A nanobody against the UPF0102 protein KOO61_10355

The target was the Spirochaetales protein KOO61_10355: MNASRSGSAGERLAAAYLCDYGYQVIERNFRKASGEVDIIAVEGGTIAFCEVKSWERMPISGLEQALSRRKQGRIIRTSLWFLQEHPEFADFQPRFDLLFVSNGSVEHIKNAFDGRGAL

The starting binder was this nanobody: QVQLQESGGGLVQAGGSLRLSCAASGRTSRINSMGWFRQAPGKEREFVAAITWKGGSTKYVDSVKGRFTISRDNSKNTVYLEMNSLKPEDTAVYYCGANVTYYSSGSNIDQYVYWGQGTQVTVSS

The site spanned a target helix carrying R12, A16, C19 and D20, and a strand running from Q24 to R28. The nanobody's CDR3 loop lay against both, while CDR1 reached the end of the helix and the following turn. Numbering is sequential along each chain, rather than by an antibody scheme.

All structures and outcomes were computed, and none was measured. Each design was made from the best one so far, which we will call the baseline.

We begin with Y102V and Y114N, both in CDR3. Predicted affinity dropped sharply. Binder Y102 had paired its backbone with target V25 and rested on I26, while binder Y114 had covered target A16 and hydrogen-bonded to D20. No reliable pose emerged, but asparagine may have been too small to do Y114's job.

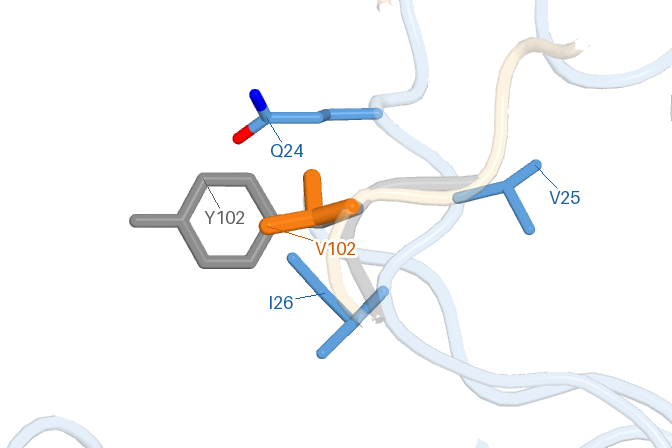
Y102V beside target Q24, V25 and I26, with the old side chain gray, the new one orange and the target blue. Throughout, dashed lines are the polar contacts of just the one model drawn; the discussion ignores those that don't recur across predictions.

Y102R with Y103L was predicted to be strongly affinity-reducing. Both tyrosines had made backbone bonds to the target strand, and Y103 had also hydrogen-bonded to target H86 and E88. The new placement was uncertain, though leucine offers neither a ring nor a side-chain hydrogen bond.

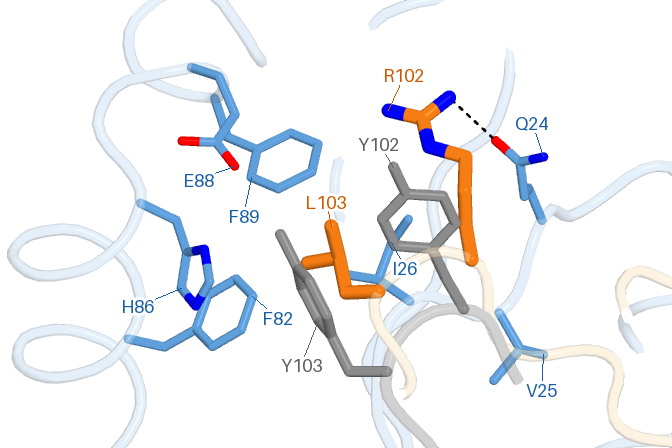
Y102R and Y103L near target V25, I26, H86 and E88.

Relative to the baseline, Y112S with Y114L made the modelled interaction much weaker. Binder Y112 had only grazed target R12, so the likelier cost was losing Y114's hydroxyl beside target D20. Without a dependable structure, that remained a guess.

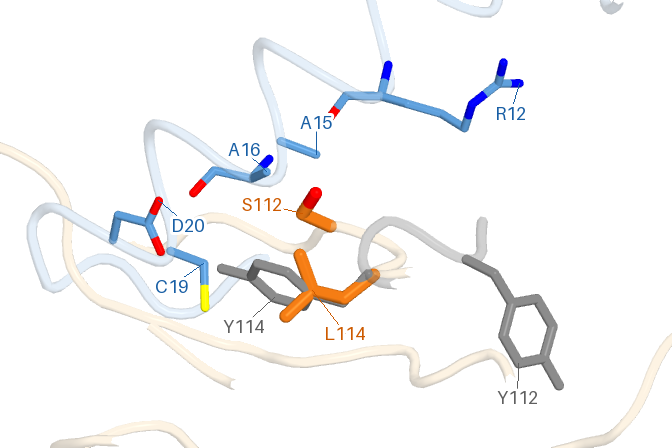
Y112S and Y114L laid onto the baseline pose, near target R12, A16 and D20.

The next design carried R30N and N32K in CDR1, and was by far the weaker predicted binder. Binder R30 had lain against target C19 and bonded to the backbone of G22 and Y23, while binder N32 had brushed target Q24. The pose was unresolved, but asparagine may have lacked arginine's reach.

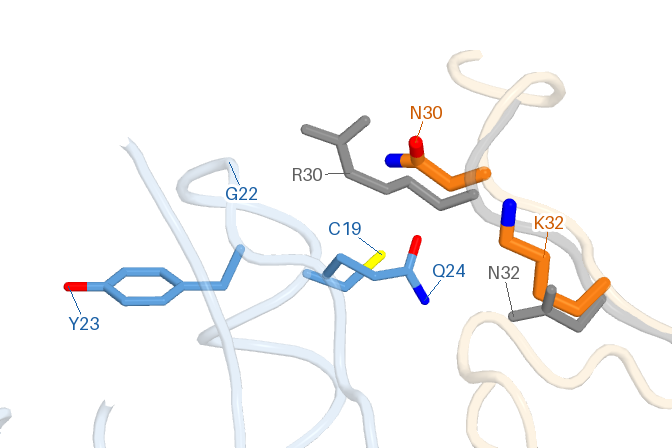
R30N and N32K laid onto the baseline pose, near target C19, G22, Y23 and Q24.

With Y103V and Y114R, computed affinity fell steeply. These changes removed aromatic rings that had rested on the target strand at I26 and on its helix at A16. Either loss could have mattered, and the binder could no longer be placed reliably.

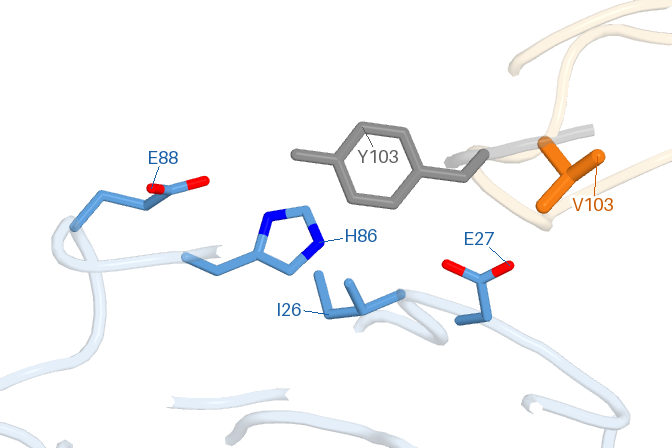
Y103V laid onto the baseline pose, near target I26, E27, H86 and E88.

For R27Y with D110P, predicted affinity went far down, leaving no trustworthy pose. Binder R27, in CDR1, had bonded to the backbone of target D20. Binder D110 had formed a salt bridge with target R12, a hydrogen bond with S8 and a backbone bond with R28. Proline has no charge and constrains the backbone, so it probably suited this polar spot poorly.

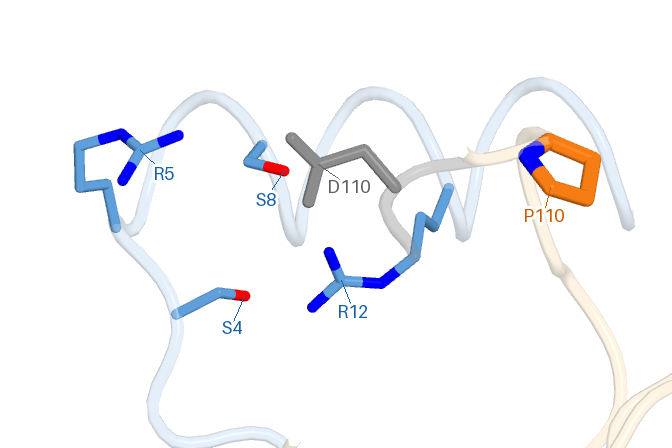
D110P laid onto the baseline pose, near target S8 and R12.

Q111T with V113D came out as strongly affinity-reducing in the prediction. Binder Q111 had scarcely reached target R28, but binder V113 had nestled against target R12 and A16. The new arrangement was unclear. Pressing a charge against alanine may have been costly, even with arginine nearby.

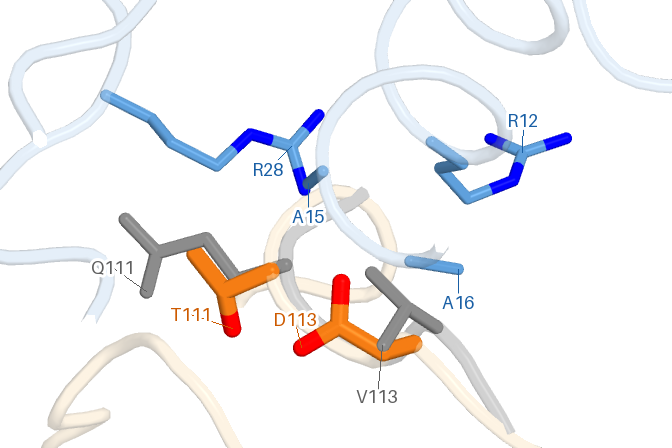
Q111T and V113D laid onto the baseline pose, near target R12, A16 and R28.

Against the baseline, R27N with T101S greatly weakened the modelled interaction. Binder R27 had leaned on target D20, and binder T101 on target V25 and E27. Serine lacks threonine's methyl group and might have fitted more loosely, but there was no firm pose to check.

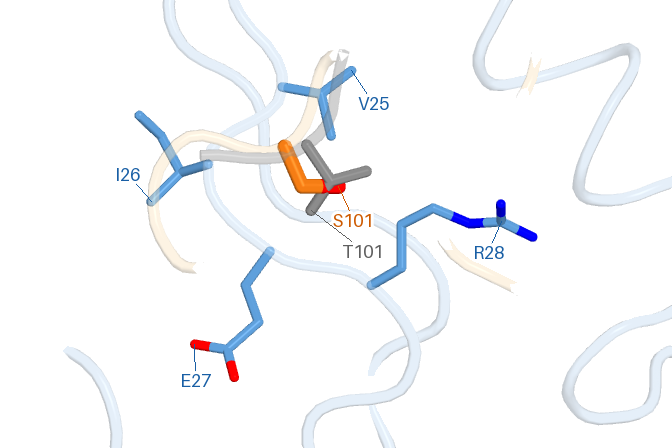
T101S beside target V25, I26, E27 and R28.

The design with R27K and I109M was predicted to bind about as well as the baseline, and was not kept. Lysine preserved the charge but only skimmed target D20, losing the bond to its backbone. Binder position 109 made no lasting contact either way, and binder Y103 lost its bond to target H86. Those bonds therefore seemed dispensable.

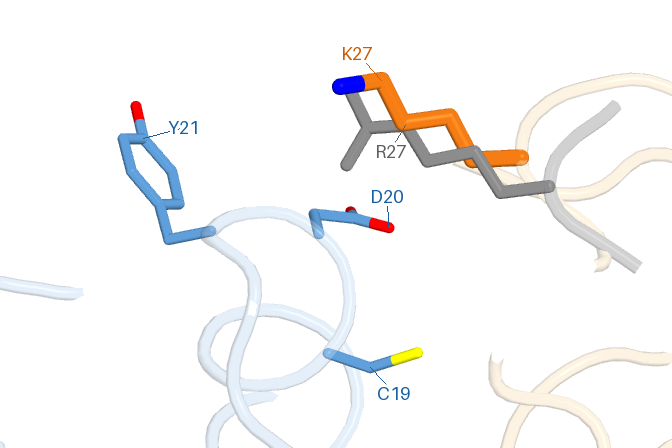
R27K near target C19, D20 and Y21.

With R27G and Y102N, expected affinity fell a long way, and no convincing pose was found. Glycine removed the side chain that had met target D20, while asparagine put a polar amide where a ring had covered target I26. That hydrophobic neighbour plausibly preferred a less polar partner.

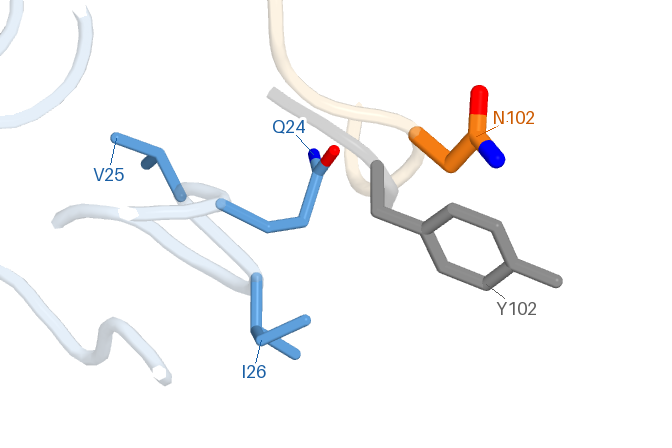
Y102N laid onto the baseline pose, near target Q24, V25 and I26.

For R30Y with Y102V, predicted affinity went up, and this became the baseline. Binder Y30 lay across target C19, G22 and Y23, keeping the bond to G22's backbone but not Y23's. Binder V102 retained the pairing with target V25 and touched Q24 as well as I26. Binder Y103's bond to target H86 disappeared. Broader packing at either changed position may have helped, and Y102V's presence here suggested that Y114N had been the liability earlier.

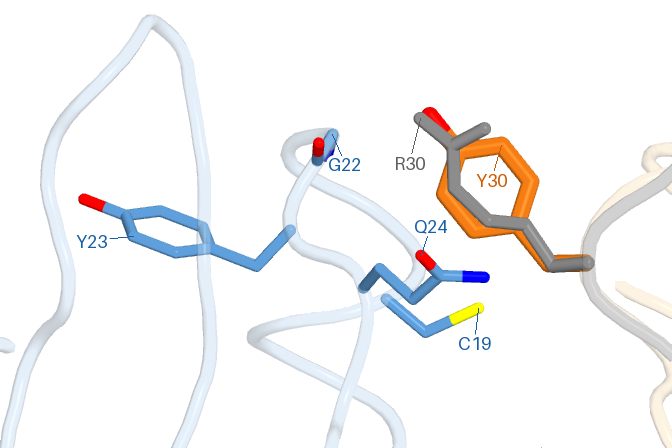
R30Y beside target C19, G22, Y23 and Q24.

N32F with V100M was computed to be strongly affinity-reducing. Binder position 32 lost its light touch on target Q24, while M100 met target C19 as valine had. Binder Y30 shifted from target C19 to Q24, and binder Y114 picked up C19. Perhaps the longer methionine crowded Y30 aside.

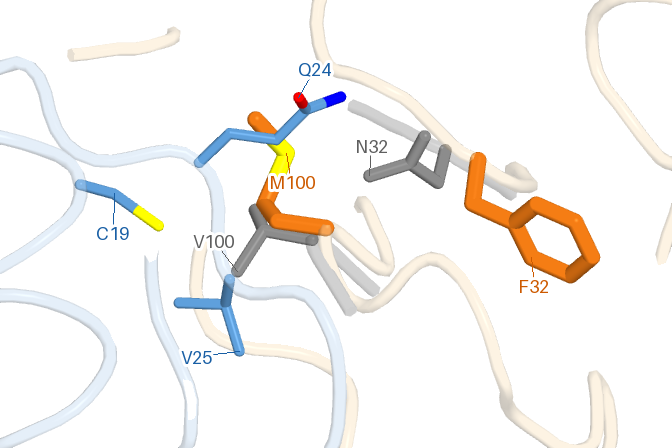
N32F and V100M near target C19, Q24 and V25.

Relative to the baseline, D110G with V113I made the predicted interaction far weaker. Glycine kept the backbone bond to target R28 but gave up S8 and the R12 salt bridge. Isoleucine added contact with target A15, yet binder Y30 and Y114 lost their hydrogen bonds to target G22 and D20. Extra packing apparently could not repay the polar losses.

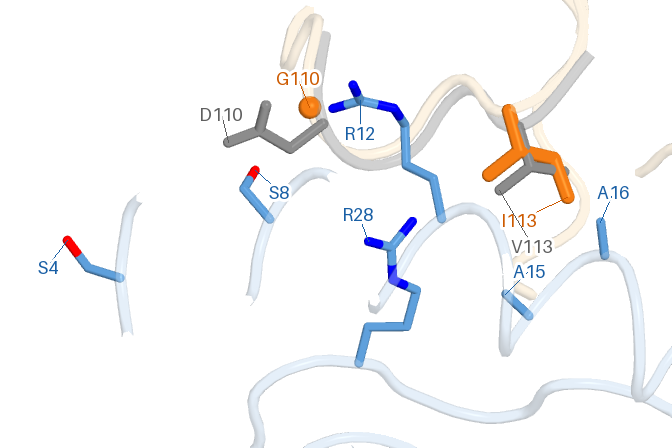
D110G and V113I near target S8, R12, A15, A16 and R28.

The design built with Y103H and Q111Y was the stronger predicted binder, and both changes were carried forward. Histidine kept the backbone pairing with target I26, trading contacts with H86 and E88 for a hydrogen bond to E27. Binder Y111 settled against target R28, which glutamine had hardly reached, and binder T101 also gained contact there. Aromatic rings suit arginine's flat, charged group, though either change could have supplied the gain.

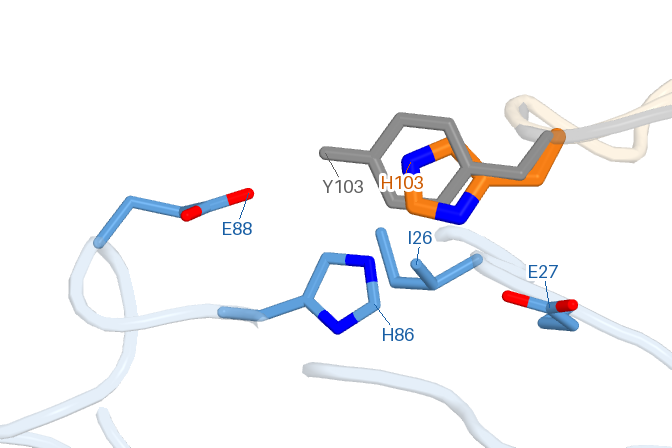
Y103H near target I26, E27, H86 and E88.

With T52S in CDR2 and S107I in CDR3, modelled affinity plunged. Neither original residue had held a consistent contact with the target, and the variant had no reliable placement. The contacts did not explain this result.

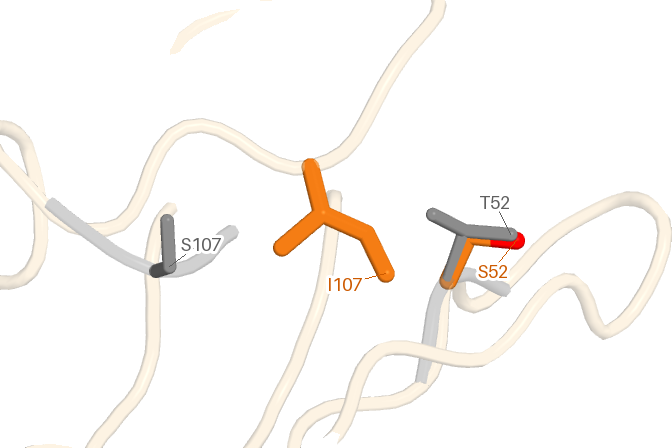
T52S and S107I laid onto the baseline pose, with no target residue close enough to draw.

Predicted affinity for T101V with Y111H went down sharply. Valine stayed against target E27 and R28 but left V25, and histidine only grazed R28. Farther away, binder Y30 lost its bond to target G22 and its contact with Y23, and the binder's framework E44 lost a salt bridge to target R5. Small local changes may have shifted the whole fit.

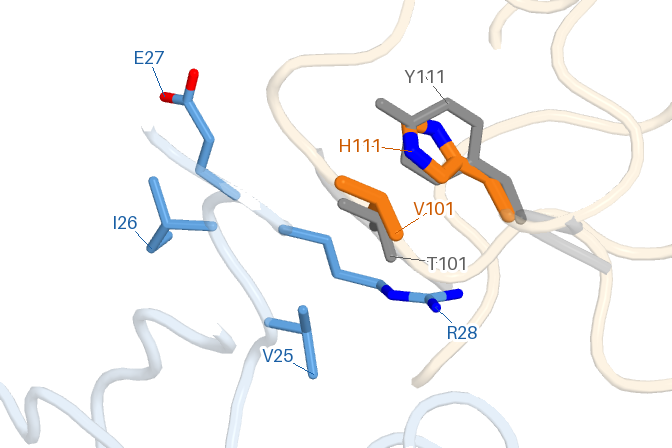
T101V and Y111H near target V25, E27 and R28.

D110N with Y112Q was predicted to be severely affinity-reducing. The binder adopted a different pose. Its position 110 left target S8, R12 and R28 to hydrogen-bond with target Y17 and K110, and its Q112 rested on that same lysine instead of skirting R12. Since asparagine resembles aspartate without the charge, the salt bridge may have helped fix the original orientation.

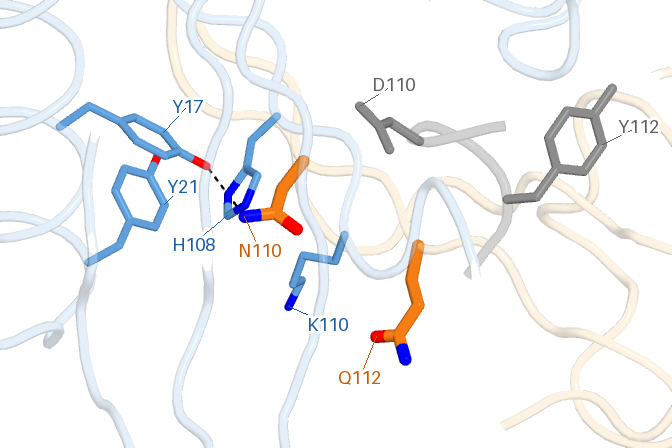
D110N and Y112Q near target Y17 and K110, with the old binder laid onto the new pose.

Relative to the baseline, T52S with N108D made the modelled interaction stronger, and both changes were kept. Neither position touched the target consistently, before or after, so contacts offered no explanation. Added negative charge in CDR3 might have attracted the target's arginines from a distance.

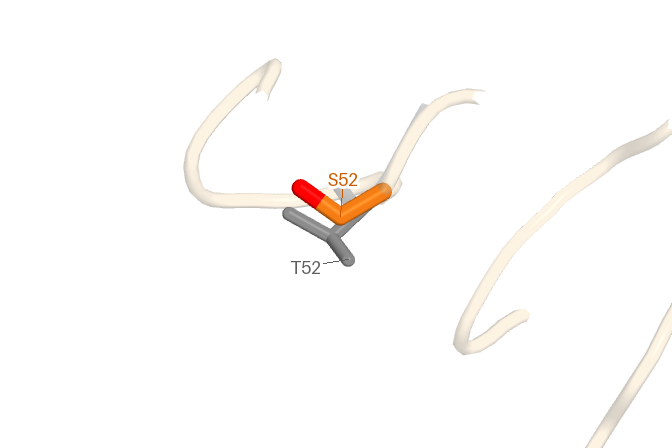
T52S, with no target residue close enough to draw.

That design was the best overall, with predicted binding far better than at the start. It carried R30Y, T52S, Y102V, Y103H, N108D and Q111Y.

Its sequence was: QVQLQESGGGLVQAGGSLRLSCAASGRTSYINSMGWFRQAPGKEREFVAAISWKGGSTKYVDSVKGRFTISRDNSKNTVYLEMNSLKPEDTAVYYCGANVTVHSSGSDIDYYVYWGQGTQVTVSS

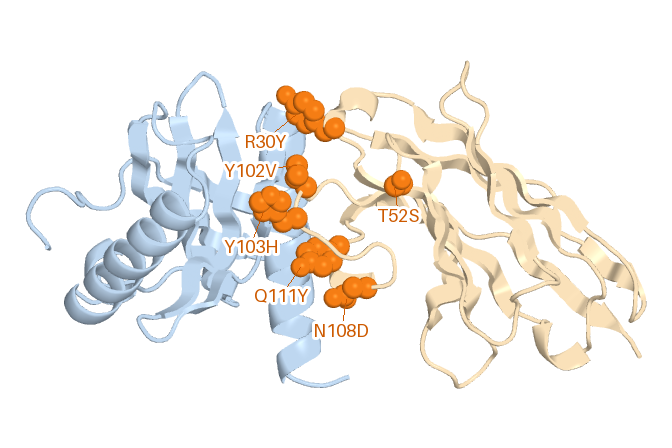
The final complex, with the target pale blue, the binder pale orange and side chains that differ from the start as orange spheres.

So what did this target want? Changes always came in pairs, so individual preferences remain inferences. Along the target strand, the predictions favored backbone pairing through binder positions 102 and 103, with valine or tyrosine at 102, a hydrogen-bonding ring such as histidine at 103, and threonine retained at 101. They also favored tyrosine at binder position 111 against target R28, and at binder position 30 across target C19, G22 and Y23.

Along the helix, they favored keeping binder D110 for target S8 and R12, compact hydrophobic valines at binder positions 100 and 113, and binder Y114 to cover target A16 and bond to D20. The designs to avoid, by these predictions, were those that removed the charge at 110, replaced the ring at 103 or 114 with a nonaromatic side chain, put a strongly polar residue at 102 or 113, or enlarged either of those valines.